# Designing a minibinder for a Rheinheimera DUF2147 protein

Target, a DUF2147 domain-containing protein from unclassified Rheinheimera: MFYNAFISLSLIITFVSFPVFSQSCDIAGIWKHAEKDVSLLLDTSLQTIKVKQHSLNAGAQGLTVVKNLLPDVAQPNLWSGDIYSADINAFVPVQLKSPDCTTLLITDNAESKKEILRLIRY

Starting binder, 87 residues: NDDEEPEGAVEFTDADLADIYQVAKDVIKLSEDPEQREAAQLLKDALERYERSGKSPKDLRLVKRRYRTFMRRLGLNFIGDGDAAQQ

Predicted starting complex, target first:
Amino acid sequence: MFYNAFISLSLIITFVSFPVFSQSCDIAGIWKHAEKDVSLLLDTSLQTIKVKQHSLNAGAQGLTVVKNLLPDVAQPNLWSGDIYSADINAFVPVQLKSPDCTTLLITDNAESKKEILRLIRY
Amino acid sequence: NDDEEPEGAVEFTDADLADIYQVAKDVIKLSEDPEQREAAQLLKDALERYERSGKSPKDLRLVKRRYRTFMRRLGLNFIGDGDAAQQ
Repeated sequence: MFYNAFISLSLIITFVSFPVFSQSCDIAGIWKHAEKDVSLLLDTSLQTIKVKQHSLNAGAQGLTVVKNLLPDVAQPNLWSGDIYSADINAFVPVQLKSPDCTTLLITDNAESKKEILRLIRY
Repeated sequence: NDDEEPEGAVEFTDADLADIYQVAKDVIKLSEDPEQREAAQLLKDALERYERSGKSPKDLRLVKRRYRTFMRRLGLNFIGDGDAAQQ
């Protein structure tokens, strides 16, 4: 008769194990460069970051800055992509993170993990 | 080494070049800066040459050279040129 209370307690412990912590932010939307008067549109459906507006270059809207933007399969707050580098004159692989959902940090994919670009949510 | 093969570089795709072509046309029409319009015209011409040549690697190198100048005239080299932005 008293064995039934014990079974219900163990089931409760099993189902209370965790909320699903999603550390991923919805990074889609408009970001601005931290230092220049330019805004960028991040479009996860198109897998791109493109120029949205630049005060100094009318007509530059739509230029691709990052392409092949893909979420990491293991880390939901980590993205990969290819950024255009004028010094190299090519798209080069990078990592993207937004740990606070208001800053997007773009680092090179080399061993140095050098910060390439810092964007602020518009 | 001629153009120094960048580590991990990703080639420009036909989709990239199509987007670039459209933007070059927009800059020619809309920019008030004649140096931007000239760089855009040279880039547009290089892209058209690349298509006519059957997409030869030589003409792609010209497209990329024109694209770099174009990006610098637009002031957009800071995005792909993080080392220079820190100096």

The target site includes a short helix (A58 to A60), hydrophobic residues such as L63, Y84 and F91, and polar ones such as K50, K67 and N89. All structures and binding outcomes here are computer predictions, not measurements. Mutations are always in the binder, and each variant is compared with the parent sequence, the best design so far.

## Helix 1 and the N-terminal loop

Is L to E at position 30, in helix 1, predicted to favor binding?

Result: Neutral. Leucine rests against target A58 and G59, while glutamate hydrogen-bonds to G59's backbone, perhaps an even trade.

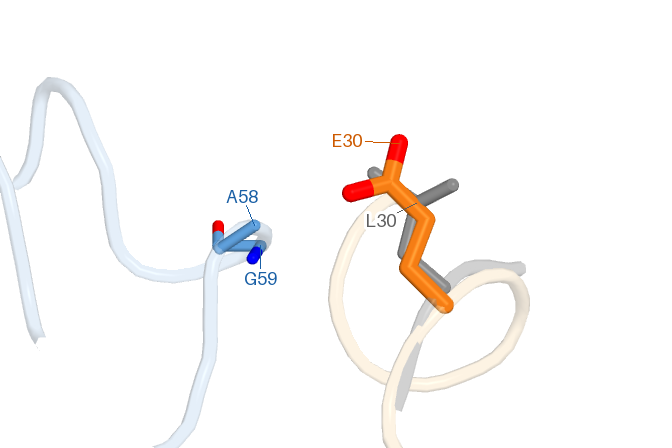
L to E at position 30 near target A58 and G59, with the old side chain gray, the new orange and target residues blue. Dashes in these pictures mark polar contacts in a single prediction; the description keeps to bonds found in a majority of the models.

Is predicted binding stronger or weaker with V to N at position 10, in the N-terminal loop?

Result: Neither; about equal. Valine's packing against target D82 and F91 goes, but asparagine still hydrogen-bonds to F91's backbone, which may suffice.

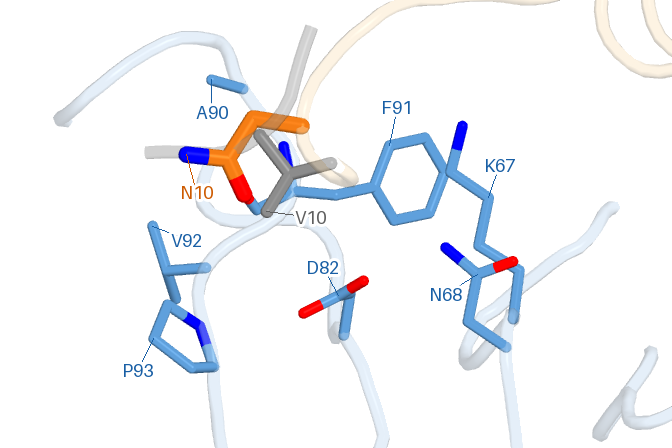
V to N at position 10, near target D82 and F91.

## Helix 3

Which prediction fits K to D at position 64: beneficial, detrimental or neutral?

Result: Strongly detrimental. Lysine touches target N89 and makes a backbone hydrogen bond with it; aspartate hardly reaches it. Binder V10 also loses target D82 and F91. A short, acidic side chain seems unsuitable here.

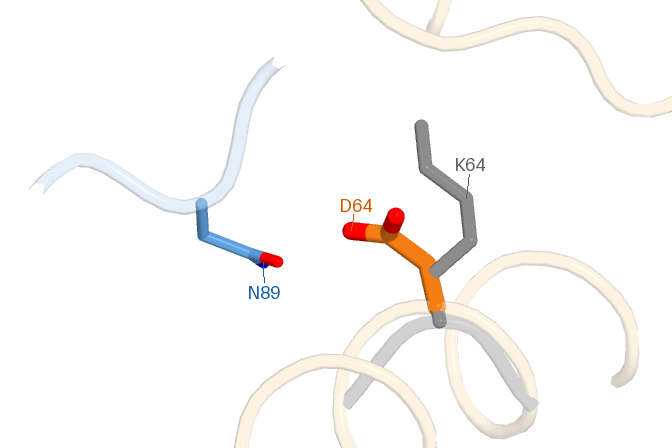
K to D at position 64 near target N89, with the old binder overlaid on the new pose.

Is R to Q at position 68 expected to be favorable?

Result: Neutral. Like arginine, glutamine hydrogen-bonds to target A86's backbone and touches A86 and N89, so the charge appears dispensable.

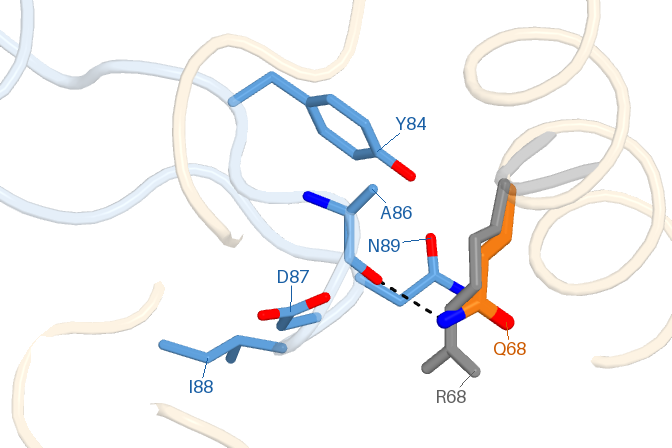
R to Q at position 68, near target A86 and N89.

Is modelled binding stronger or weaker with R to A at position 68?

Result: About equal. Alanine only touches target A86, and binder K64 loses its hydrogen bond with target N89. Binder N77 now bonds to A86's backbone, possibly compensating.

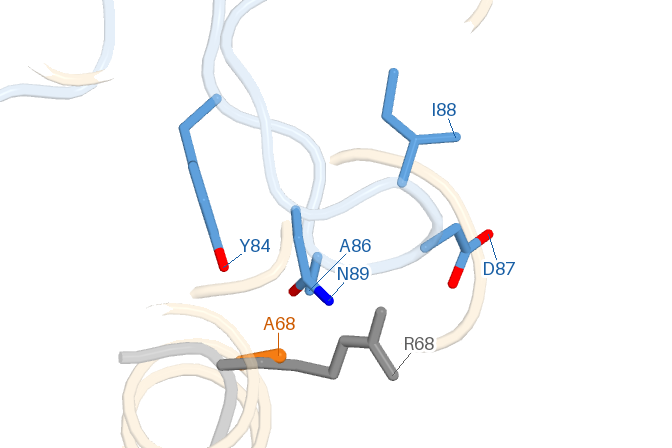
R to A at position 68, near target A86 and N89.

Choose a predicted label for V to A at position 10, R to K at position 68 and G to F at position 80, in the C-terminal loop.

Result: Detrimental. Alanine keeps the backbone bond with target F91 but loses the packing against it, and lysine loses target A86. Phenylalanine meets target V65, Y84 and S85, yet may restrict a loop that glycine leaves flexible. No single mutation can be blamed.

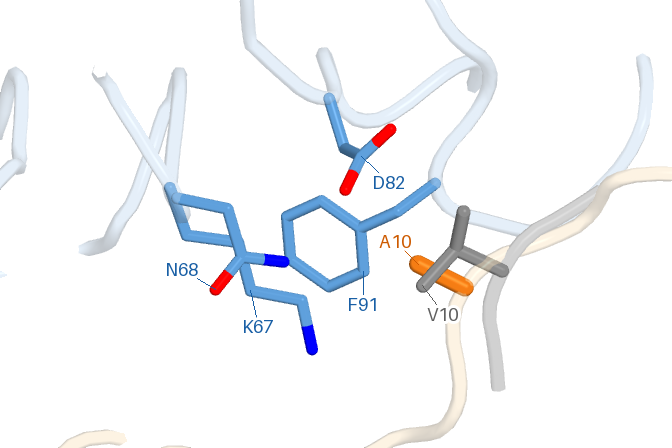
V to A at position 10, near target D82 and F91.

Would R to H at position 68 be favorable in the prediction?

Result: Neither favorable nor harmful. Histidine preserves arginine's hydrogen bond to target A86 and its contact with N89, again suggesting a tolerant position.

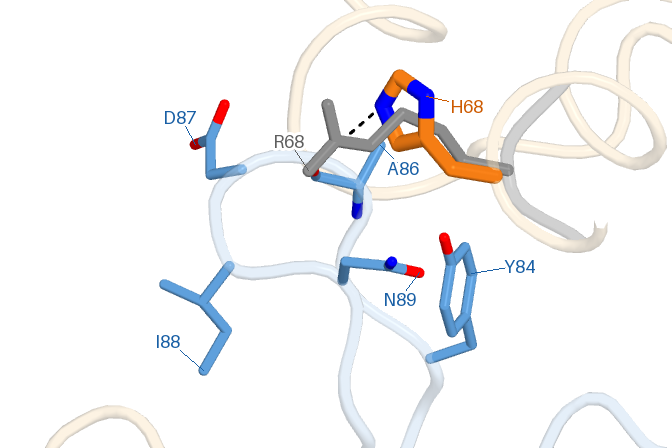
R to H at position 68, near target A86 and N89.

## The C-terminal loop and neighboring contacts

Stronger or weaker: what is predicted for F to K at position 78, in this loop?

Result: Neither. Phenylalanine lies against target H33 and V38, whereas lysine only grazes K36. Binder D81 gains hydrogen bonds to target S85, A86 and D87, which may offset the lost packing.

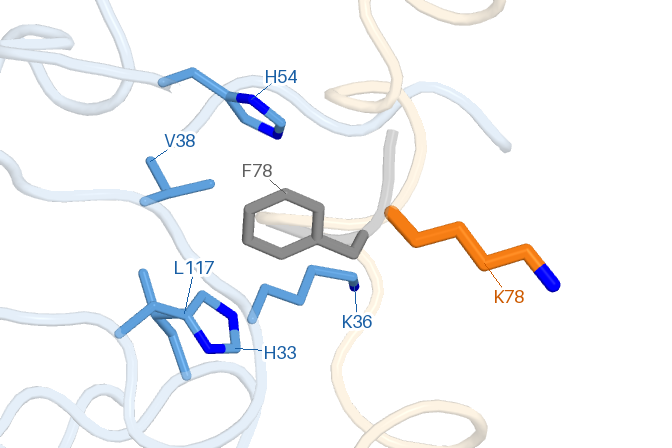
F to K at position 78, near target H33, K36 and V38.

How does the prediction label T to W at position 13 (N-terminal loop), V to Q at position 23 (helix 1) and L to R at position 76 (C-terminal loop)?

Result: Strongly detrimental, and the pose shifts. Tryptophan finds no lasting partner. Glutamine keeps target L63 but loses A60 and G62, and arginine gives up leucine's contacts with target V51 and H54. Polar side chains probably suit these largely nonpolar patches poorly, though the effects cannot be separated.

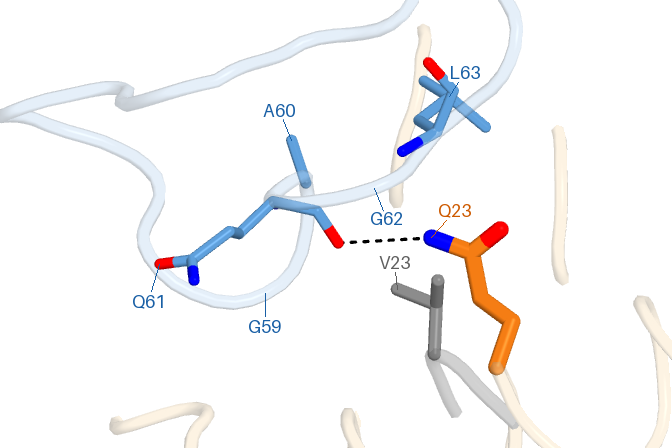
V to Q at position 23, near target A60, G62 and L63.

Are Y to E at position 67 (helix 3), L to I at position 76 and D to P at position 81 (both in the loop) predicted to be favorable together?

Result: No, unfavorable. Glutamate still meets target Y84, but without an aromatic ring. Isoleucine keeps target H54 and trades V51 for L63. Proline removes a negative charge near target D87 but makes no steady contact. Looser packing, also seen at binder V23 and F70, may explain the loss.

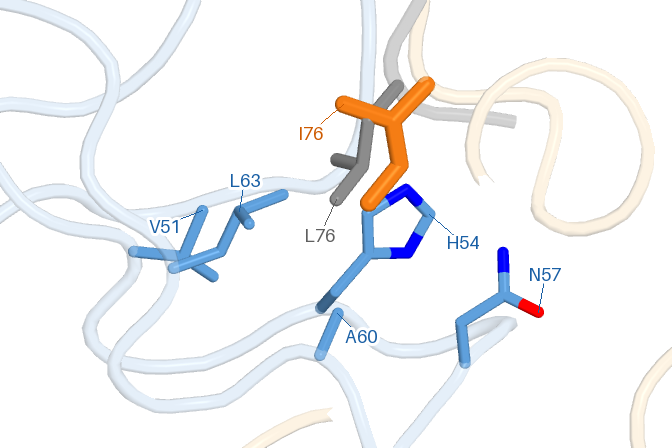
L to I at position 76, near target V51, H54 and L63.

Is computed binding stronger or weaker with K to R at position 64, in helix 3?

Result: Stronger. Arginine keeps the backbone hydrogen bond with target N89, while binder V10 switches its backbone pairing from target F91 to N89. The gain may come from this rearrangement. The variant becomes the parent sequence.

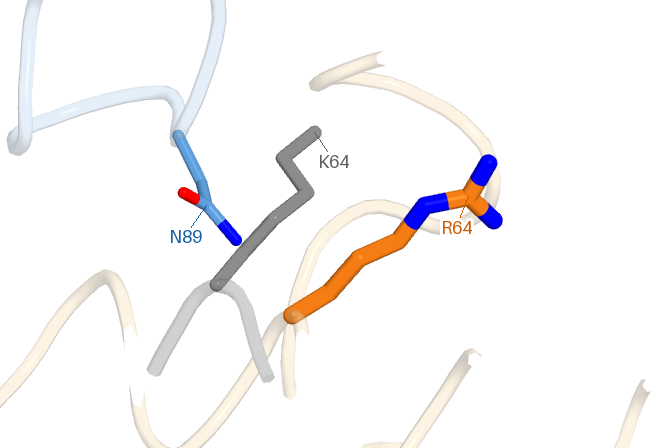
K to R at position 64, near target N89.

Is N to Y at position 77, in the C-terminal loop, modelled as beneficial, detrimental or neutral?

Result: Beneficial, and it is carried forward. Asparagine only brushes target A86 and tyrosine has no consistent partner, so the contacts do not explain the gain.

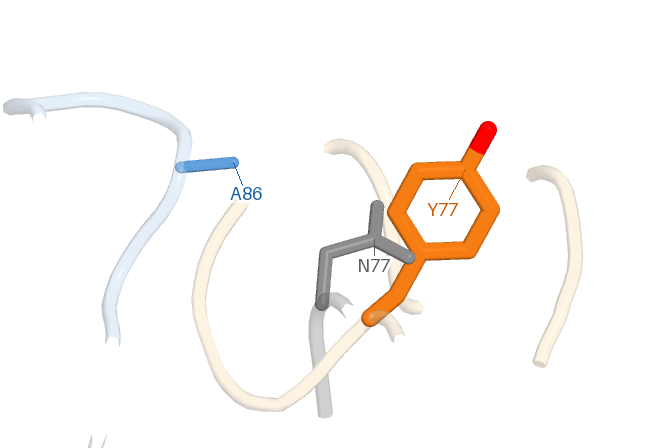
N to Y at position 77, near target A86.

## Across the loops and helices

Does the prediction favor A to S at position 9 and E to D at position 11, in the N-terminal loop, with D to G at position 16, in helix 1?

Result: No, highly unfavorable. Position 9 loses its backbone pairing with target N89. Target K67 loses both its backbone hydrogen bond with position 11 and its salt bridge with position 16, and binder D19 parts from target K50. These polar losses plausibly add up, and glycine may also destabilize the helix.

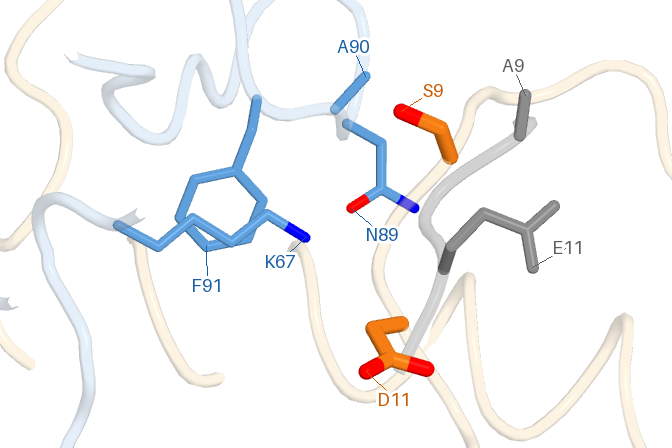
A to S at position 9 and E to D at position 11, near target K67 and N89.

Is binding expected to be stronger or weaker with V to H at position 10, E to R at position 11 and I to N at position 79, all in loops?

Result: Much weaker. Histidine moves the backbone pairing from target N89 to F91 and hydrogen-bonds to D82. Arginine loses the bond with target K67, bringing positive charge toward a lysine. Asparagine loses isoleucine's hydrophobic contact with target I83. Any of these could contribute.

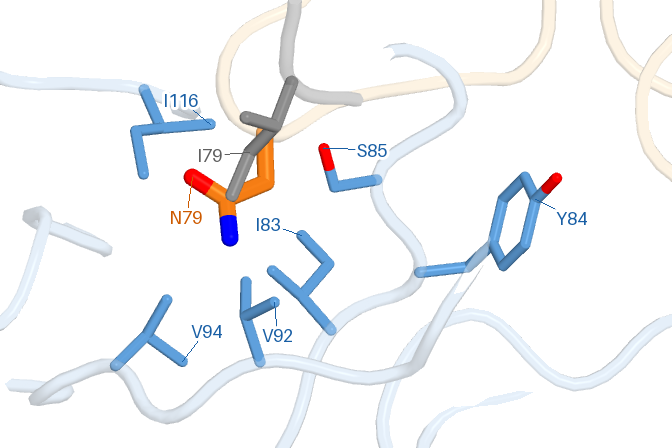
I to N at position 79, near target I83, S85 and I116.

Pick a predicted label for V to I at position 10 (N-terminal loop), D to E at position 19 (helix 1) and Q to A at position 36 (helix 2).

Result: Beneficial, and all three join the parent sequence. Isoleucine retains valine's contacts with target N89 and F91. The longer glutamate keeps the salt bridge with target K50, reaches L63 and hydrogen-bonds to T64's side chain and backbone. Alanine gives up a hydrogen bond to target N57, which binder S31 now supplies. Glutamate's reach is a plausible cause, but is not tested alone.

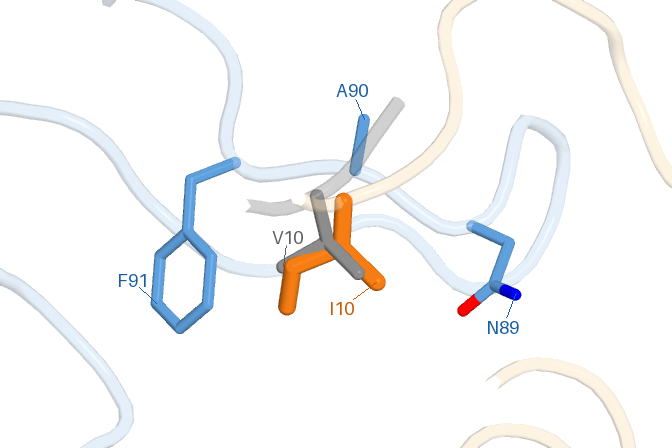
V to I at position 10, near target N89 and F91.

Is L to E at position 30, in helix 1, predicted to be favorable in this parent sequence?

Result: Neutral. Glutamate sits against target A58 and G59 much as leucine does, suggesting that either residue can cover this spot.

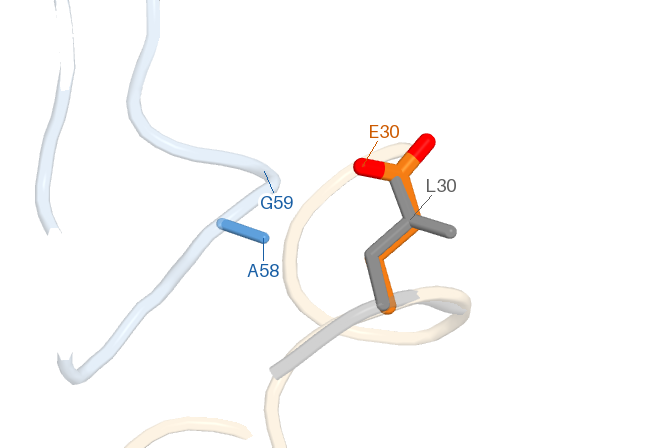
L to E at position 30, near target A58 and G59.

Is predicted binding stronger or weaker with R to K at position 64, in helix 3?

Result: About equal, so arginine stays. Both residues make the backbone hydrogen bond with target N89, and arginine's earlier advantage seems to depend on the surrounding sequence.

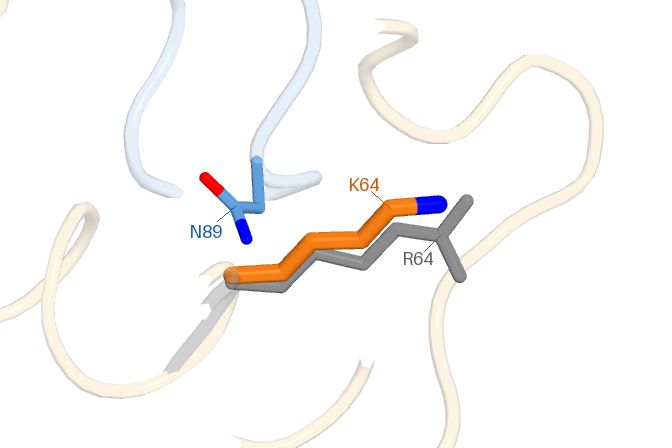
R to K at position 64, near target N89.

## What the target wants

The best design carries I10, E19, A36, R64 and Y77. It has a confidently modelled interface and is predicted to bind far better than the start.

Its sequence: NDDEEPEGAIEFTDADLAEIYQVAKDVIKLSEDPEAREAAQLLKDALERYERSGKSPKDLRLVRRRYRTFMRRLGLYFIGDGDAAQQ

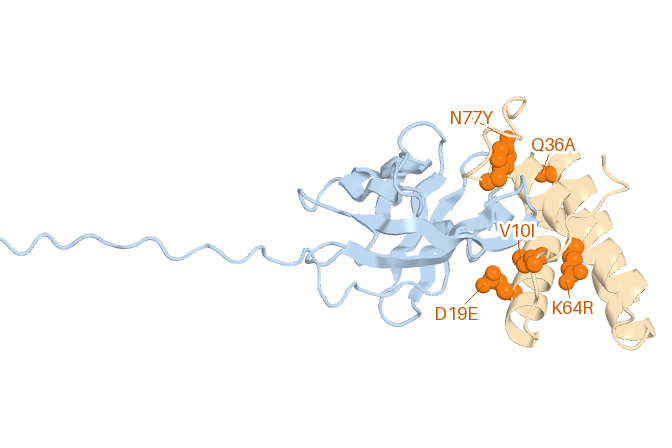
The whole final complex, with the target pale blue, the binder pale orange and side chains that differ from the start as orange spheres.

The predictions favor a long, basic side chain at binder position 64, beside target N89, and backbone pairing with N89 from position 10, where isoleucine fits. Glutamate at position 19 suits target K50 and T64. Tyrosine is favored at position 77, and in the best design lies against target Y84 and A86.

Combined mutations suggest keeping nonpolar or aromatic residues at binder positions 23, 67, 76 and 79, which face target L63, Y84, V51 and I83 respectively. Positions 30, 68 and 78 tolerate the single mutations tried.

The predictions argue against aspartate at position 64 and, less directly, against stripping the acidic residues near target K67 or making the hydrophobic contacts polar.